# Editing an antibody Fv against a PepSY domain-containing protein

The target was a PepSY domain-containing protein from Methanothrix.

Target sequence: MDAKGAAMAAKKYFQDTKSIIKFIFETISVKRDGDNWEVICLVQDLFEDAGKEFKVIVDSEGAILDVERLSQIPC

Starting antibody Fv: VH: QVQLVQSGAEVKKPGASVKVSCKASGYTDDYQLMHWVRQAPGQGLEWMGYISIIDDAAKYNEKFKGKATMTSDTSASTAYMELSSLRSDDTAVYYCARMPFVSRDGAYWGQGTTVTVSS VL: DIVMTQSPSTLSASVGDRVTITCKASQSISSYLAWYQQKPGKAPKLLISDASKLQSGVPSRFSGSGSGTEFTLTISSLQPDDFATYFCQQYYSLLTTFGQGTKLEIK

This is the structural model for those sequences.
């Protein structure tokens, strides 16, 4: 799995988990983490004035190993 | 160690356009937002916007909407910035940079690309 | 927009002096402030992140402090290599902003 695939896996997690069609997903960084990928992303519901920053750990096959909410980022 | 290498200096006439590139080289399994910063002669640093090389999606400082267009090529780890309808006051050094953000510190700056707009 | 205001704009000092540069934010940015050094013709160099975290390879005479809206960069004993322009940057927002800069000149 490449960096773009890891970012897409994280986005899909939020699409599936939030059950919403009205949010903004922005990839902030993608970094190799051993055999896994660390994805930092901003997820913002369209009705909110700030985004939530998440760290997502994605394995080499696209499975989501961990999701951690980090902070709230003004937009 | 990541290095950001920018394209060479450009001399342009008013009304032309220019496209500056910024390639991330070295250890490359670390993709961050690429910021663009302008510095006119003798002036301070002015943030222009950023692009996600992964998403090929940009956010602009309002001042530069319509002037700057940011794009990327994920497979080449390269960001691009095009400046259109150049005027003499677009003469500046243009930097690409990876900057600290809330969950991750560190910064890497390109060497800068001088764009000179003169008749 | 989060406005960053530096003071002074120009600072004249001698080798060995202790110098202090101040950066004020128009709203709280917690500790998400960076300090950069820039010499003529070169890209800015990150000195300090997270208000006080000294970057690798930066001399220990540099230090940063502050949180919320007011931050300082201190050089405890000015060296010839330290004559440069210094910028603060808030990264509390992805829409980042810089202070206008402080030029540190030899007296």

Every structure and every change in binding described here was predicted by computation, not measured.

## Heavy CDR-H1 and CDR-H2 along the target's strand

The first variant carried heavy D30->T, with residues numbered sequentially along each chain. In the starting design, this CDR-H1 aspartate lay against target K31. The variant was predicted to bind the target far more loosely. It could not be placed on the target with confidence, so its contacts were unknown. Threonine is neutral and branched, and a negative charge may have suited the neighbouring lysine better.

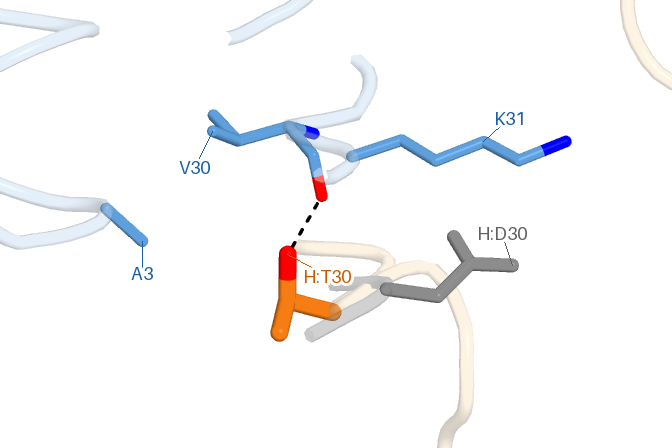
Heavy D30->T, with the old side chain in gray, the new one in orange, and target A3, V30 and K31 in blue. Each close-up shows one of several predicted models, with close polar atoms joined by dashes; the text counts only contacts that most of the models share.

Heavy D55->Y changed a CDR-H2 aspartate that rested on target T27 and hydrogen-bonded to both its backbone and its side chain. Predicted binding worsened greatly relative to the start, and no reliable complex emerged. A compact carboxylate can accept two hydrogen bonds at close range, an arrangement that a long aromatic side chain probably could not reproduce.

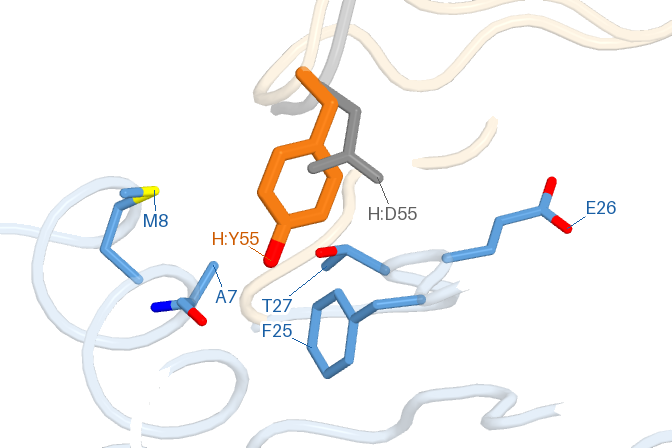
Heavy D55->Y, laid onto the earlier design's pose, with target A7, M8, F25, E26 and T27.

In the same loop, heavy S52->I replaced a serine that hydrogen-bonded to the backbone of target T27. The computed effect on binding, compared with the start, was strongly negative. The variant's position on the target was uncertain. Isoleucine lacks the hydroxyl, but its branched bulk so close to the target's backbone may have mattered more.

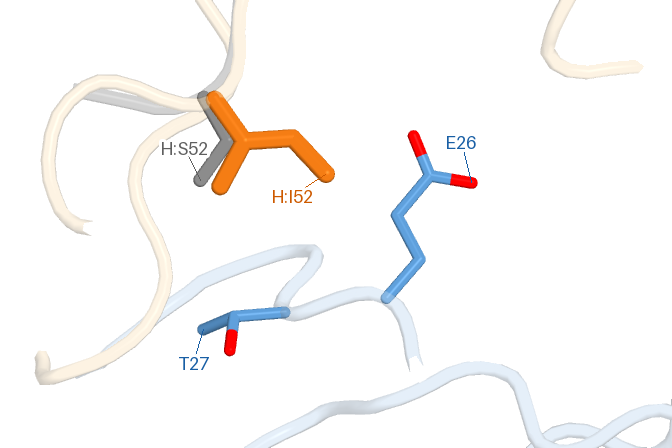
Heavy S52->I, superimposed on the earlier design's pose, beside target E26 and T27.

Heavy D30->Y + Q32->G altered two CDR-H1 residues, which touched target K31 and S29 respectively. The prediction was that the pair greatly weakened binding relative to the start, and there was no dependable structure to inspect. Loss of the charge, the added ring or the flexibility of glycine could each have contributed, and this variant did not separate them.

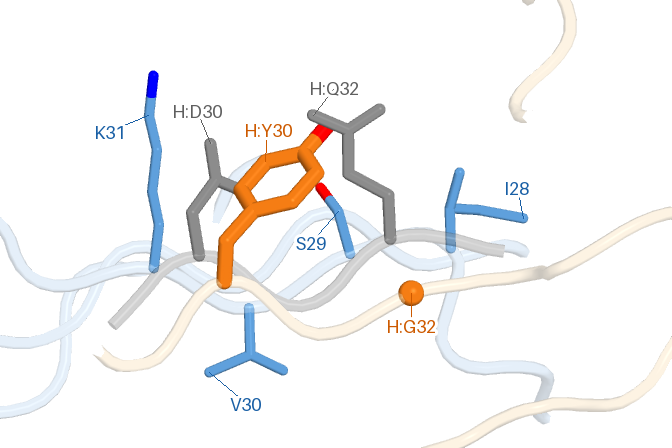
Heavy D30->Y + Q32->G, with target I28, S29, V30 and K31.

Heavy D29->K reversed a charge in CDR-H1. The aspartate formed a salt bridge and a backbone-to-backbone hydrogen bond with target R32, and lay against both that arginine and target W37. Given this edit, predicted binding dropped steeply, and the start remained the best design so far. No clear binding geometry was found. A lysine would be expected to repel the arginine that aspartate had attracted.

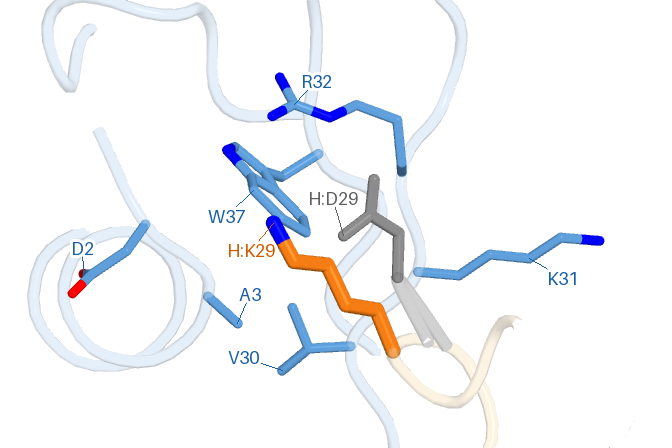
Heavy D29->K, laid onto the earlier design's pose, with target residues including K31, R32 and W37.

## CDR-H3 near target I28 and I40

Heavy F101->Q exchanged an aromatic ring in CDR-H3 for a polar amide. The phenylalanine had been in contact with target I28 and I40. The model suggested that this edit enhanced recognition of the target, and it was carried forward in the new best design so far.

The glutamine still touched target I28, gave up target I40 and made a hydrogen bond to target E53. Elsewhere, heavy Q32 lost its contact with target S29. This site offered an acidic group beside its hydrophobic ones, so a smaller, polar side chain plausibly fitted it better than a ring. Hydrophobic neighbours do not always call for a hydrophobic partner.

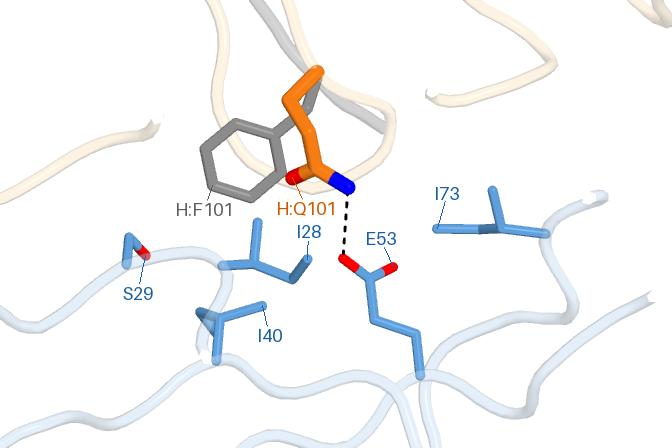
Heavy F101->Q among target I28, S29, I40, E53 and I73.

## The tyrosines of CDR-H2 and CDR-L3

Heavy Y50->H + light Y92->L edited both chains at once. Heavy Y50 lay against target E26 and hydrogen-bonded to it, while light Y92 rested on target P74. The variant was predicted to bind much more loosely than the best design so far, and its modelled placement was unreliable. The shorter histidine may not have reached the glutamate, and leucine lacks the flat aromatic face that often pairs well with proline. Neither edit was tested alone, so the loss could not be assigned to either.

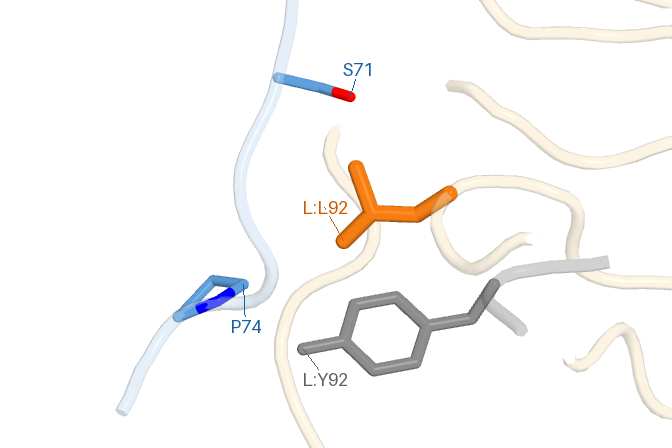
Light Y92->L, with target S71 and P74.

## CDR-H3 near target K31 and E53

Heavy R104->W replaced an arginine that, in the best design so far, sat close to another positive charge, target K31. Binding worsened greatly in the prediction. The tryptophan made no steady contact with the target. Heavy Q101 gained a hydrogen bond to target S29 and heavy S103 met target I40, but heavy D29 lost its salt bridge, backbone hydrogen bond and packing with target R32.

The bulky ring may have shifted how the antibody sat, at the expense of CDR-H1. An edit that removes an apparent repulsion has to be judged across the whole interface.

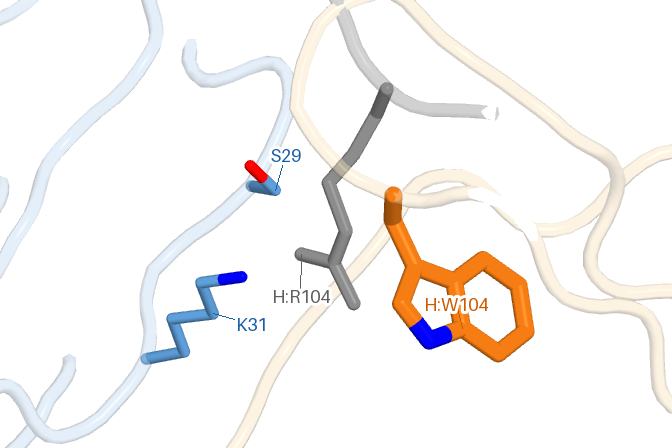
Heavy R104->W, with target S29 and K31.

Next door, heavy S103->N enlarged a serine that hydrogen-bonded to target E53. The predicted effect on binding was negative, though less severe than that of the tryptophan edit. The asparagine lost the hydrogen bond and leaned on target L70 instead. Heavy R104 came against target K31, heavy Q101 left target I28, and heavy D29 lost its salt bridge and backbone hydrogen bond to target R32. Serine's short reach probably let it engage the glutamate without disturbing the surrounding contacts, and it stayed in the design.

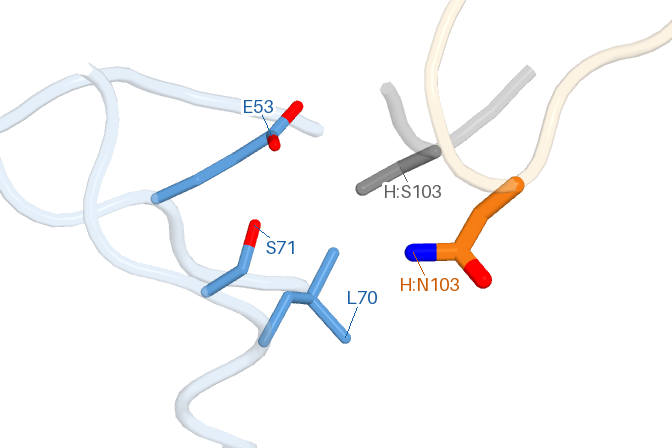
Heavy S103->N, with target E53, L70 and S71.

## CDR-H1 and CDR-H2 at the target's helix and strand

Heavy D30->Y was then made alone, on the design carrying heavy Q101, where the aspartate still lay against target K31. The edit was predicted to weaken binding greatly, and it gave no trustworthy complex. Tyrosine therefore did not need the accompanying glycine edit to be costly, at least in this background. Since small threonine and large tyrosine both fared badly, loss of the negative charge near the lysine was a likelier explanation than size.

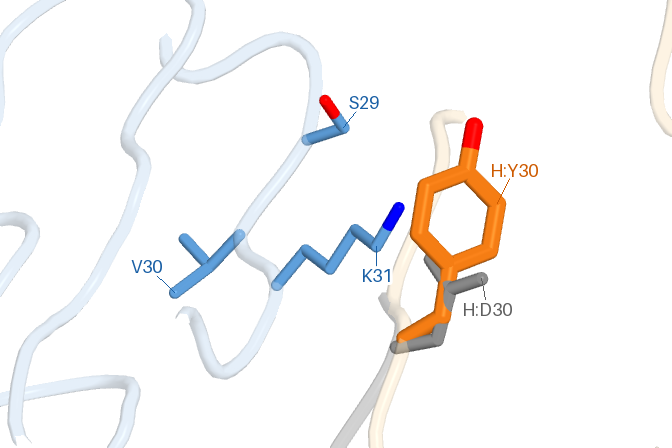
Heavy D30->Y, with target S29, V30 and K31.

Heavy I54->R changed a CDR-H2 residue that nestled between target A3 and K4 on the helix and target T27 and V30 on the strand. Computed binding dropped far below that of the best design so far. The new contacts could not be established. A long, charged side chain would probably be hard to bury in this largely nonpolar niche, especially beside target K4.

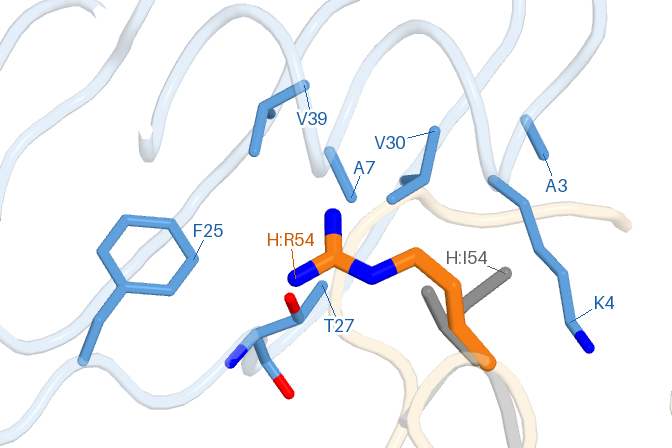
Heavy I54->R, laid onto the earlier design's pose, with target residues including A3, K4, T27 and V30.

Heavy D29->S put a small, neutral residue in place of the aspartate that paired with target R32 and touched target W37. The model suggested that this severely hindered recognition of the target, and it settled on no convincing arrangement of the two proteins. Serine brings no positive charge, so repulsion could not explain both this result and the earlier one with lysine. Both edits removed the carboxylate, which pointed to the salt bridge as the important feature.

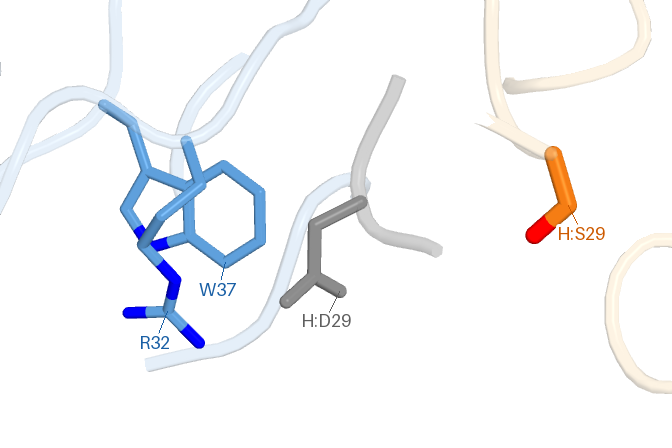
Heavy D29->S, superimposed on the earlier design's pose, beside target R32 and W37.

Heavy Y31->F removed a single hydroxyl from CDR-H1. The tyrosine touched target A3 and shared a backbone hydrogen bond with target V30. The variant was predicted to bind far more loosely than the best design so far.

Phenylalanine kept the backbone bond but lost the contact with target A3. Heavy D29 also lost its salt bridge to target R32 and its packing against target R32 and W37. The hydroxyl may have helped to position the loop, but it had no identified hydrogen bond to the target, and the contacts did not explain why its removal reached so far.

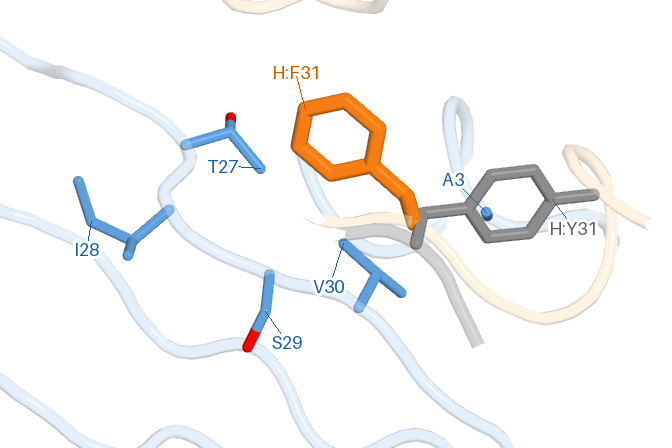
Heavy Y31->F, with target A3, T27, I28, S29 and V30.

Heavy I53->P changed a CDR-H2 residue that had no consistent contact with the target. Predicted binding improved, and the proline joined heavy Q101 in the best design so far. The new residue only grazed target K4, but heavy D56 gained a salt bridge to that lysine, while heavy S52 lost its hydrogen bond to the backbone of target T27.

Proline restricts the backbone, and it may have favored a loop shape that presented heavy D56 to the helix. The serine's hydrogen bond was dispensable here, which supported crowding as the reason for the earlier heavy S52->I result.

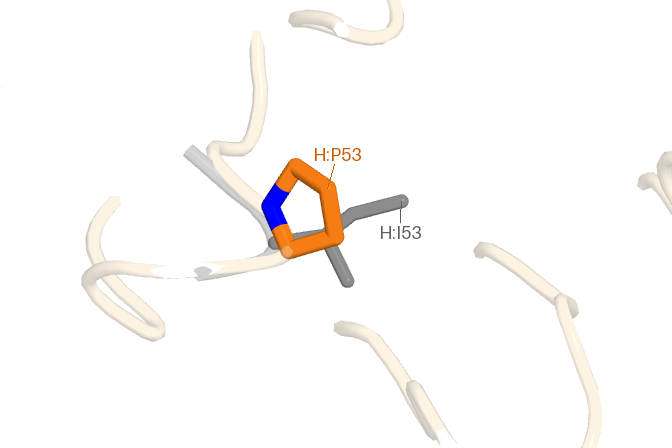
Heavy I53->P, with no target residue close enough to be drawn.

## CDR-H3 and the target's C-terminal strand

Heavy Q101->T + V102->H changed adjacent CDR-H3 residues. In the best design so far, the glutamine only brushed target I28 and S29, and the valine made similarly faint contact with target E53 and S71. The computed effect on binding was positive, and both edits were kept.

The threonine touched target I28 lightly, while the histidine hydrogen-bonded to target S71 and lay against target I73. Light L94 also gained a contact with target I73. Histidine offers polar atoms on a flat ring, which plausibly suited a serine and an isoleucine lying side by side. The two edits came together, however, so neither could be credited alone.

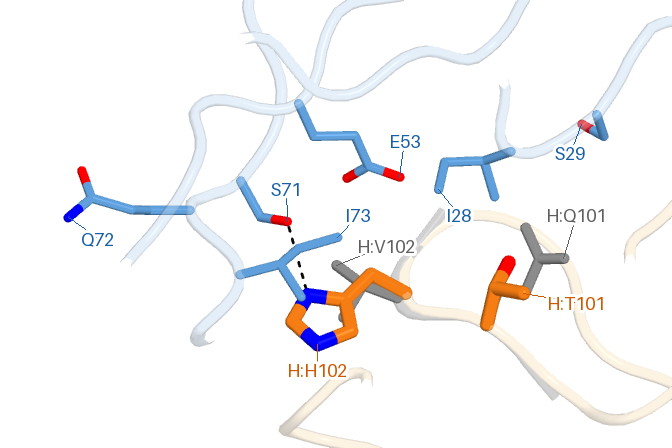
Heavy Q101->T + V102->H, with target I28, S29, E53, S71, Q72 and I73.

## The interface as a whole

The best design overall differed from the start by heavy I53->P + F101->T + V102->H. It was predicted to bind far better than the start, and its interface was modelled with confidence.

Final antibody Fv: VH: QVQLVQSGAEVKKPGASVKVSCKASGYTDDYQLMHWVRQAPGQGLEWMGYISPIDDAAKYNEKFKGKATMTSDTSASTAYMELSSLRSDDTAVYYCARMPTHSRDGAYWGQGTTVTVSS VL: DIVMTQSPSTLSASVGDRVTITCKASQSISSYLAWYQQKPGKAPKLLISDASKLQSGVPSRFSGSGSGTEFTLTISSLQPDDFATYFCQQYYSLLTTFGQGTKLEIK

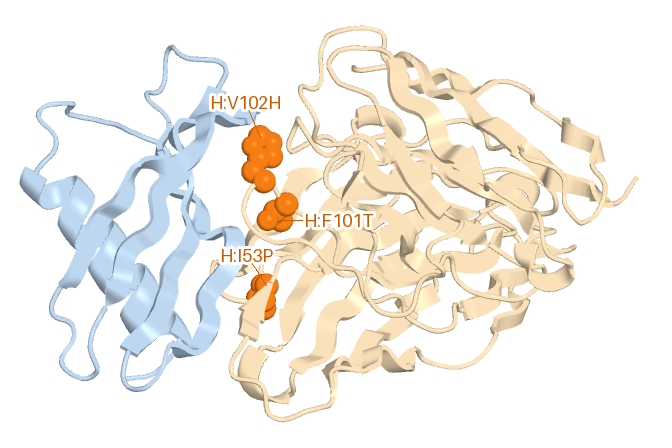
The whole final complex, with the target in pale blue, the binder in pale orange, and side chains that differ from the start as orange spheres.

The predictions favored a binder that met the target's basic residues with acidic ones: heavy D29 at target R32, heavy D30 at target K31 and heavy D56 at target K4. They preferred tyrosine to phenylalanine at heavy 31, beside target A3 and V30. In CDR-H2 they favored a small residue at heavy 52, proline at heavy 53, a hydrophobic side chain at heavy 54 between helix and strand, and a compact hydrogen-bond acceptor at heavy 55 for target T27. Heavy Y50 and K59 complemented target E26, and heavy L33 covered target I28, although none was varied alone.

In CDR-H3 the predictions favored a polar residue smaller than phenylalanine at heavy 101, with the best result coming from threonine there together with histidine at heavy 102, facing target S71 and I73. They also favored serine at heavy 103 for target E53 and arginine over tryptophan at heavy 104. Light Y92 and L94 engaged the end of the target's strand at I73 and P74.

The changes to avoid, on these predictions, were removing the CDR-H1 carboxylates or the hydroxyl of heavy Y31, placing a long positive side chain at heavy 54, adding bulk at heavy 52, 55, 103 or 104, and replacing heavy Y50 and light Y92 together.